# Mutating an antibody Fv against a DUF4926 domain-containing protein

The target is a bacterial DUF4926 domain-containing protein: MIAELDRVIITTDISEYGLEQGDIGTVVLVHQGGKGYEVEFLTLNGETVAIVSLLAAQVRSIGNREIAHARVIN

The starting Fv, with each chain numbered sequentially: VH: EVQLVQSGAEVKKPGESLKISCKGSGYTFTKHYIGWVRQMPGKGLEWMGIIHPELGSTRYSPSFQGQVTISADKSITTAYLQWSSLKASDTAMYYCARFDFIRGYDYWGQGTLVTVSS VL: DIVMTQTPLSSPVTLGQPASISCRSSQSLEDEFGEIGLSWLQQRPGQPPRLLIYDASTRFSGVPDRFSGSGAGTDFTLKISRVEAEDVGVYYCMQSRVLPFTFGGGTKVEIK

Folding the sequences together gives this model.
Amino acid sequence: MIAELDRVIITTDISEYGLEQGDIGTVVLVHQGGKGYEVEFLTLNGETVAIVSLLAAQVRSIGNREIAHARVIN
Amino acid sequence: EVQLVQSGAEVKKPGESLKISCKGSGYTFTKHYIGWVRQMPGKGLEWMGIIHPELGSTRYSPSFQGQVTISADKSITTAYLQWSSLKASDTAMYYCARFDFIRGYDYWGQGTLVTVSS
Amino acid sequence: DIVMTQTPLSSPVTLGQPASISCRSSQSLEDEFGEIGLSWLQQRPGQPPRLLIYDASTRFSGVPDRFSGSGAGTDFTLKISRVEAEDVGVYYCMQSRVLPFTFGGGTKVEIK
């Protein structure tokens, strides 16, 4: 169950914000009992890139054996 | 009851630093962004930026990027707006407001008047 | 950035008569869940802003029912059915759909 402040991974590109499949965000609001989420994406130095409304199908939980890699955002 | 209480009015000279505060109470501080809004004398509202107190993340309006710093201390439920070097053009009323994704800015501080003059 | 265009700039109104304020956004404020990131704020003289209407048409707690909001997409209206003396002030629309959040230029309501 994805909850507020959980880390999530987008499953598709969000081109209007320069976000790509695999980017990591943090849930800041759960919509309608989990039908969707508000997700904040930030740079590693703490600046907000975007706060995006996403459908549940557009995110997944982080995997137990996943490790983060840095990607430069345009 | 939700309250945002801001620090008192400030009279400053150009070149001085300043940090004003906004203390939230009556709600879970870390569950809401806090925004800062400038209102120059006789003018409208200008969005300055926003902070998430738990994540520490900030976003600034392009007009204010590099001009101010927004921060928060969640242990005392307080957000801050600060200048390293004030200008006379910084003379304005500054509001903090709590952001809710459904309601927008639903609760506002009383304002902090900052006057910068030689 | 979403531009918020608010008209009129000033709305002098006879006490007890209606007032109507328009706000237009440069792009749609509706999200994927059918929620509208448009709110109306009232700023009485010498006071901070306060929330009146959110989601384009929903009154915030404690707001009198003489205030109503309507609209969808890019065109929004705030109406005061019967203006009272306490309604004097400046009214702002605000979009919270995308960062940076933006305000309309304000509409001053005053008794003539």

All structures here are computer-generated, and binding effects are predicted from them, not measured.

## The heavy-chain loops and CDR-L1

Round 1 changes Y to F at heavy-chain position 33 and E to N at light-chain position 35, which is predicted to reduce affinity. Heavy-chain Y33 lies against target V28, E40 and I51 and hydrogen-bonds to E40, while light-chain E35 only grazes target H31. Phenylalanine lacks the bonding hydroxyl, a plausible cost, but the variant cannot be placed reliably.

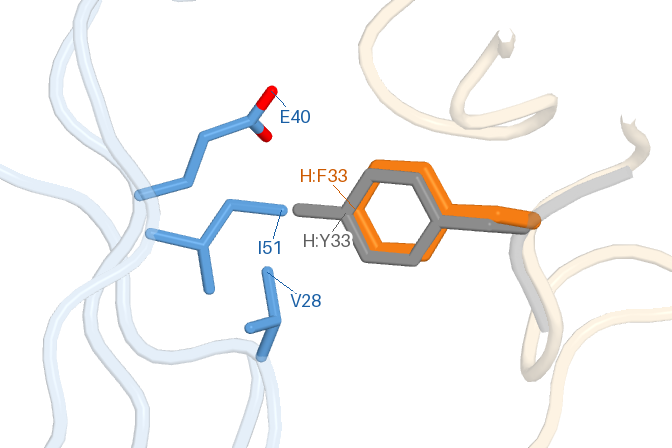
Y to F at heavy-chain position 33 beside target V28, E40 and I51, with the old side chain gray, the new orange and the target blue. Dashes in these pictures mark polar contacts in a single prediction; only those that persist from model to model count as bonds in the text.

Round 2 changes D to N at light-chain position 31 and F to L at light-chain position 33. The predicted consequence is stronger binding, making this the baseline. Aspartate sits near the like-charged target E38; neutral asparagine probably relieves that repulsion and rests on target S53. Leucine keeps the ring's contacts with target H31, G36 and L55, adding K35 and a backbone hydrogen bond to Q32. Either mutation could be responsible, and some heavy-chain bonds are lost along the way.

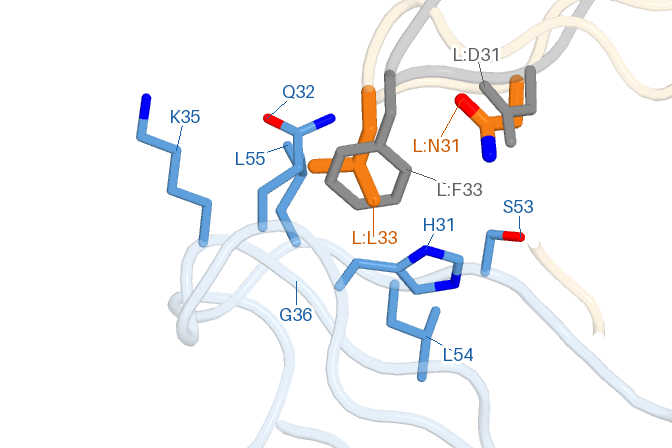
Light-chain D to N at 31 and F to L at 33, with target H31, Q32, K35, G36, S53 and L55.

Round 3 changes Y to M at heavy-chain position 33 and S to L at heavy-chain position 57. Against the baseline, modelled binding is far weaker. Both original hydroxyls bond to target E40, which neither replacement can do. The Fv sits differently, with leucine on target L29 and methionine lacking a stable partner, suggesting that those bonds help orient it.

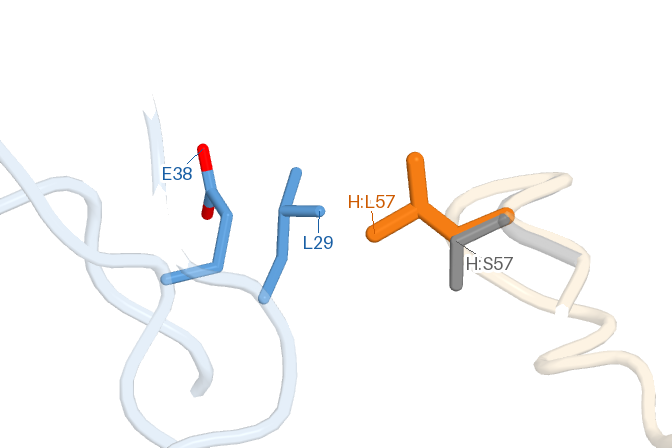
S to L at heavy-chain position 57 near target L29 and E38, with the old binder overlaid on the new pose.

Round 4 changes K to R at heavy-chain position 31 and S to N at heavy-chain position 57. Predicted binding afterwards is reduced. Arginine turns a glancing contact with target E4 into a salt bridge, and asparagine keeps serine's contacts with target E40 and L42 while adding a hydrogen bond to T48. These apparent gains do not explain the result.

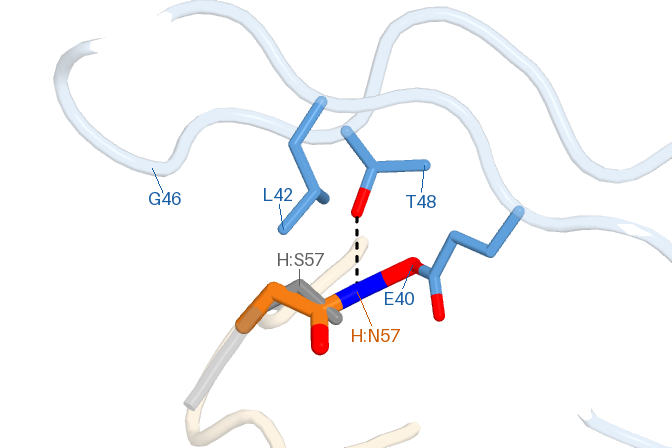
S to N at heavy-chain position 57, with target E40, L42, G46 and T48.

Round 5 changes E to V at light-chain position 32. The variant is predicted to engage the target more strongly than the baseline, and replaces it. Glutamate touches only target L55, whereas valine lies along S53, L54 and L55. This leucine-rich stretch of strand seems to prefer a compact nonpolar neighbor to a charge.

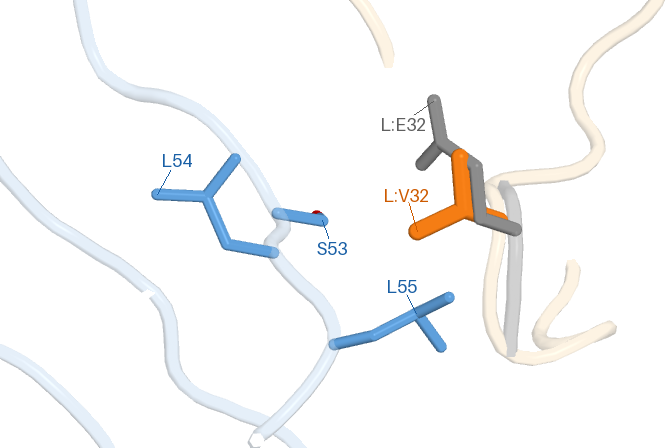
E to V at light-chain position 32, with target S53, L54 and L55.

Round 6 changes H to F at heavy-chain position 52, and there is reason to expect weaker binding. Phenylalanine keeps histidine's contact with target V28 and adds L5. Contacts shift both ways elsewhere, with light-chain L33 losing target Q32 and L55. A larger, nonpolar ring may be poorly suited to a site so near target E40.

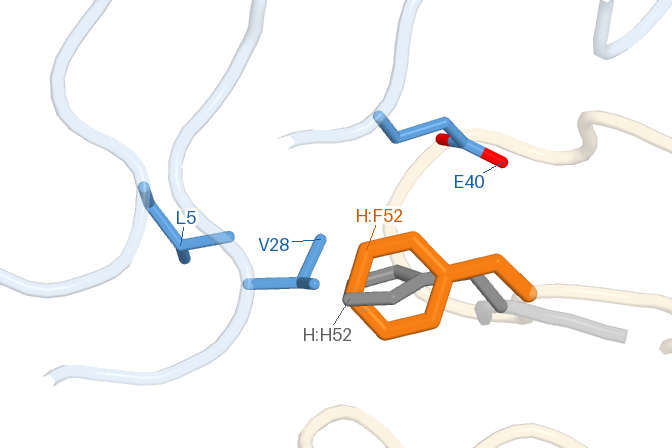
H to F at heavy-chain position 52, with target L5, V28 and E40.

Round 7 changes S to E at heavy-chain position 57, a mutation computed to reduce affinity greatly. Contact with target L42 survives, but the hydrogen bond to target E40 disappears. The likely problem is that a small donor gives way to a negative charge beside another carboxylate.

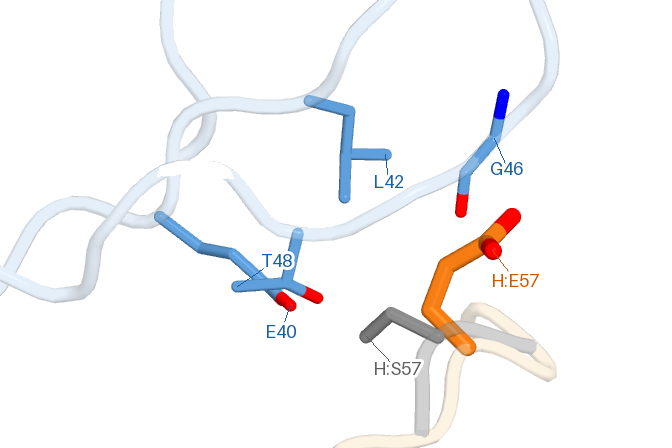
S to E at heavy-chain position 57, with target E40, L42, G46 and T48.

## CDR-L3 and the sites around target E40 and S53

Round 8 changes H to N at heavy-chain position 52 and V to M at light-chain position 98. The predicted result is stronger binding, and both mutations join the baseline. Asparagine trades histidine's contact with target V28 for a hydrogen bond to E40. Valine has no consistent partner, while the longer methionine reaches target E16 and Y17 on a helix. Both are plausible gains, and this round cannot separate them.

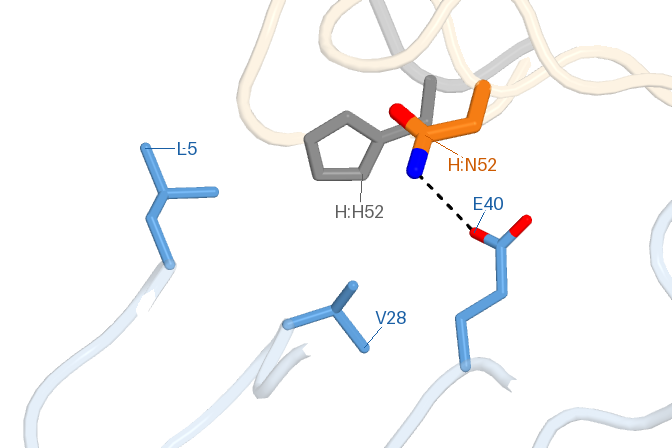
H to N at heavy-chain position 52, with target L5, V28 and E40.

Round 9 changes N to V at light-chain position 31 and L to W at light-chain position 99. Compared with the baseline, predicted binding is much weaker. Valine cannot reproduce asparagine's hydrogen bond to target S53, and tryptophan may be too bulky where leucine meets target I51. No dependable pose emerges to check either idea.

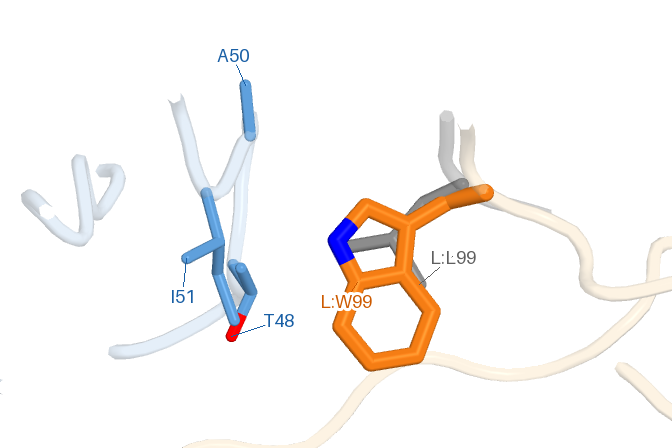
L to W at light-chain position 99, with target T48, A50 and I51.

Round 10 changes S to R at heavy-chain position 57 and R to G at light-chain position 97. Computed binding falls sharply, and the pose is uncertain. In the baseline, heavy-chain S57 bonds to target E40 and T48, a spot where arginine may not fit despite its complementary charge. Light-chain R97 forms a salt bridge with target E16 and hydrogen bonds with Y17, and glycine removes its side chain entirely.

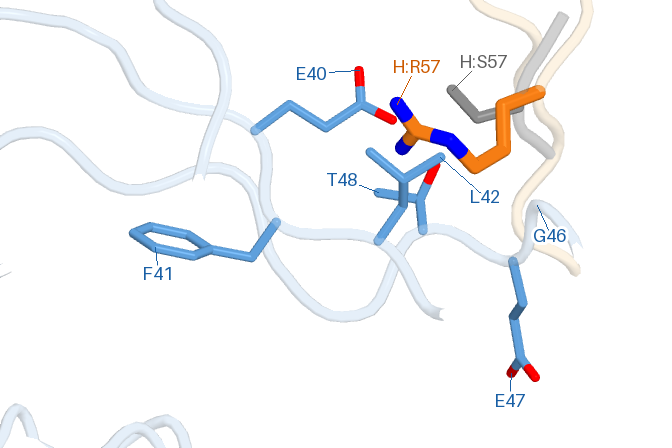
S to R at heavy-chain position 57, overlaid on the earlier pose near target E40, L42 and T48.

Round 11 changes S to T at heavy-chain position 57 and N to G at light-chain position 31. The variant is modelled to hold the target less strongly than the baseline does. Threonine preserves the bonds to target E40 and T48 and also touches L42 and G46. Glycine gives up asparagine's hold on target S53, the more visible loss, although threonine's extra methyl could also cost something.

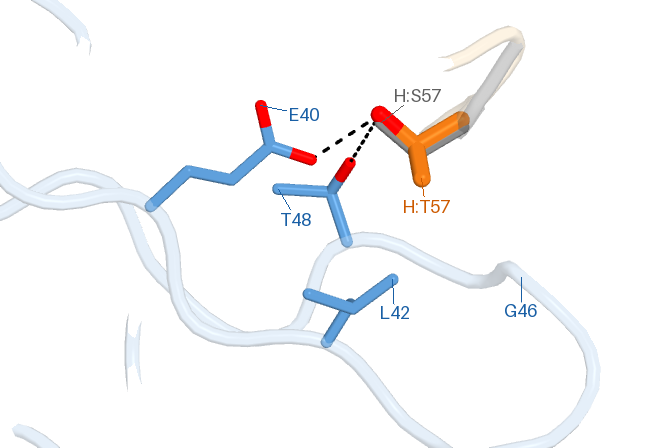
S to T at heavy-chain position 57, with target E40, L42, G46 and T48.

Round 12 changes Y to F at heavy-chain position 33 and N to M at heavy-chain position 52, which is expected to weaken binding. The ring still rests on target E40 and I51, and methionine just brushes target V28 and E40. Neither position now hydrogen-bonds to that glutamate, suggesting that nonpolar contact is a poor substitute for a donor.

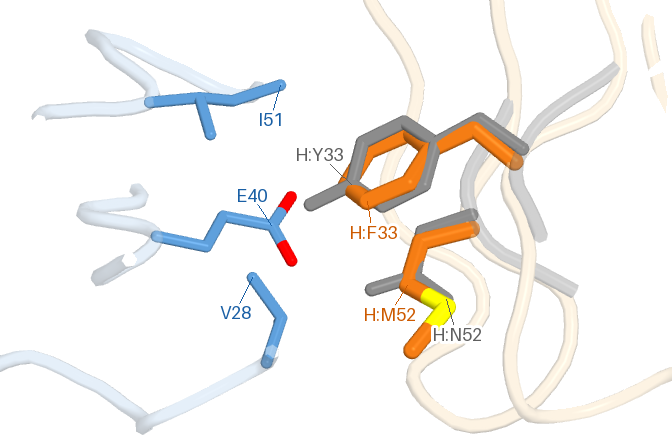
Heavy-chain Y to F at 33 and N to M at 52, with target V28, E40 and I51.

## CDR-H3 and the light-chain loops

Round 13 changes F to L at heavy-chain position 101 and E to Y at light-chain position 35. The pair is predicted to enhance affinity and enters the baseline. Leucine keeps target V28, L29 and E38 while releasing I51, and neighboring heavy-chain I102 picks up target L29. Where glutamate only skims the surface, tyrosine lies against target H31 and hydrogen-bonds to Q32. Its ring and hydroxyl offer an explanation, though neither mutation is tested alone.

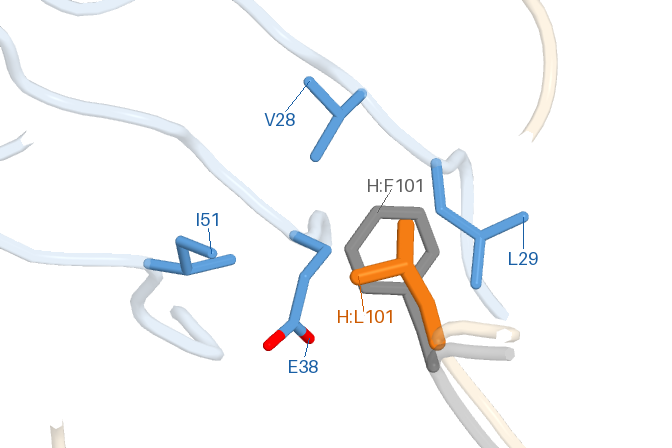
F to L at heavy-chain position 101, with target V28, L29, E38 and I51.

Round 14 changes V to T at light-chain position 32 and R to N at light-chain position 97. The computed consequence is greatly weakened binding. Threonine bonds to the backbone of target S53 but loses valine's contact with L54 and L55. Asparagine retains only a backbone bond to target Y17, with no salt bridge to E16. Lost packing and lost charge pairing may both contribute.

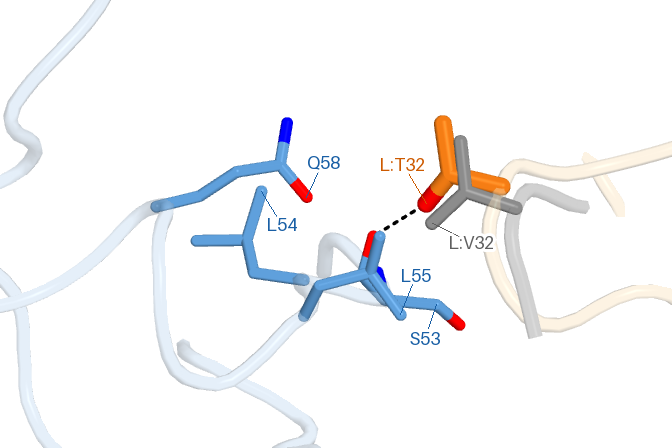
V to T at light-chain position 32, with target S53, L54, L55 and Q58.

## CDR-H2 and the light-chain polar contacts

Round 15 changes G to A at heavy-chain position 56 and N to L at light-chain position 31. Relative to the baseline, predicted binding is far weaker, with no trustworthy pose. Glycine hardly meets target G46, but may permit a loop shape that alanine resists. Leucine resembles asparagine in size yet cannot make its hydrogen bond to target S53.

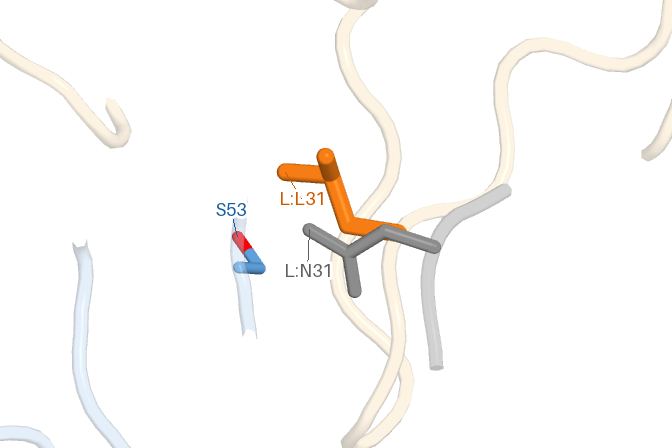
N to L at light-chain position 31, overlaid on the earlier pose beside target S53.

Round 16 changes S to Y at heavy-chain position 57 and R to Q at heavy-chain position 59. Expected binding drops steeply, and the Fv's placement is unresolved. Tyrosine probably crowds serine's niche among target E40, L42 and T48. Glutamine, being shorter, may miss arginine's hydrogen bonds to the backbone of target T48 and V49.

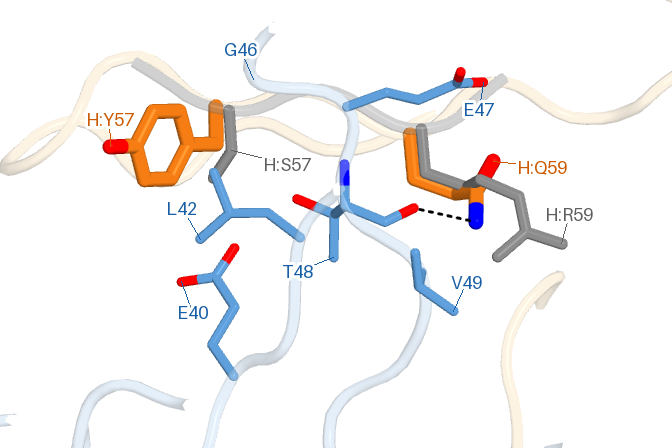
Heavy-chain S to Y at 57 and R to Q at 59, with target E40, L42, T48 and V49.

Round 17 changes L to K at heavy-chain position 55 and S to F at heavy-chain position 57. The variant is predicted to engage the target far less strongly than the baseline. Lysine replaces a nonpolar contact with target T26 and E40, and phenylalanine puts bulk where serine bonds to target E40 and T48. Without a convincing pose, poor fit remains an inference.

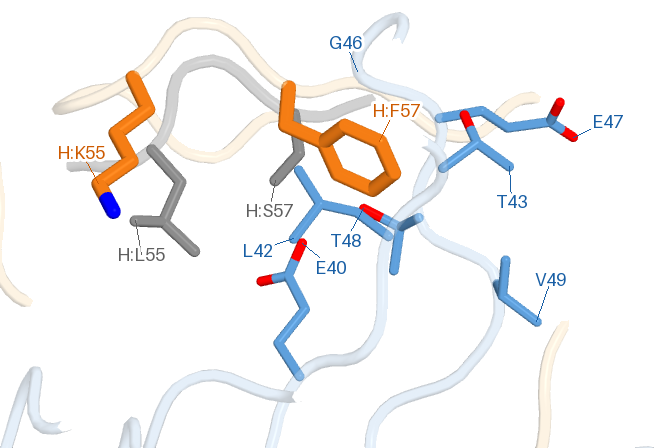
Heavy-chain L to K at 55 and S to F at 57, overlaid on the earlier pose near target E40, L42 and T48.

Round 18 changes N to I at heavy-chain position 52 and R to L at light-chain position 97. There is reason to expect much weaker binding. Hydrocarbon side chains can supply neither asparagine's hydrogen bond to target E40 nor arginine's salt bridge to target E16. That may be why no clear binding arrangement emerges.

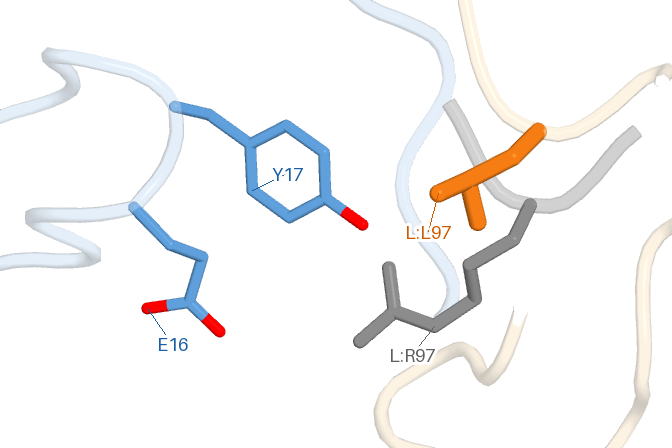
R to L at light-chain position 97, with target E16 and Y17.

## The whole interface

The best design comes from round 13 and also carries the mutations of rounds 2, 5 and 8. Its interface is modelled with confidence, and its predicted binding is far stronger than that of the starting Fv.

Its sequence: VH: EVQLVQSGAEVKKPGESLKISCKGSGYTFTKHYIGWVRQMPGKGLEWMGIINPELGSTRYSPSFQGQVTISADKSITTAYLQWSSLKASDTAMYYCARFDLIRGYDYWGQGTLVTVSS VL: DIVMTQTPLSSPVTLGQPASISCRSSQSLENVLGYIGLSWLQQRPGQPPRLLIYDASTRFSGVPDRFSGSGAGTDFTLKISRVEAEDVGVYYCMQSRMLPFTFGGGTKVEIK

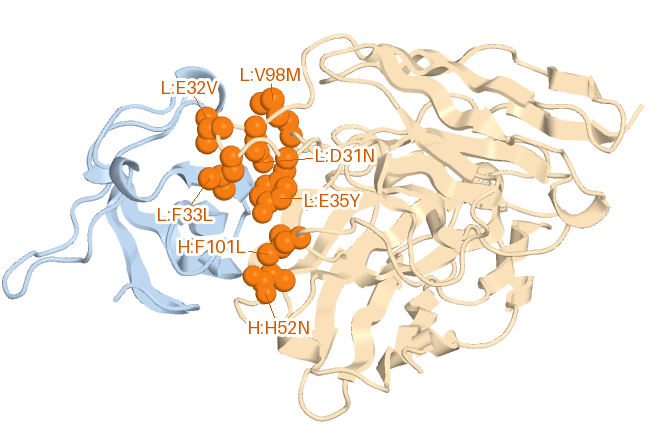
The final complex, with the target pale blue, the binder pale orange and side chains that differ from the start as orange spheres.

The predictions favor hydrogen-bond donors around target E40, supplied by heavy-chain Y33, N52 and S57. Serine seems especially suited to heavy-chain position 57: every variant replacing it fares worse, although only glutamate is tested alone. Nearby, heavy-chain L101 and I102 give nonpolar cover to the patch at target V28 and L29, while heavy-chain T58 and R59 bond to the target's backbone around T48.

Along target S53 to L55, the favored partners are a neutral amide at light-chain position 31 and a compact nonpolar residue at light-chain position 32. Light-chain L33 and Y35 cover target H31, and light-chain R97 and M98 bring positive charge and nonpolar reach to target E16 and Y17.

Since most mutations come in pairs, these preferences are largely inferred. The predictions argue against placing acids beside target E38 or E40, adding bulk at heavy-chain position 57, or removing the polar partners of target E40, S53 and E16.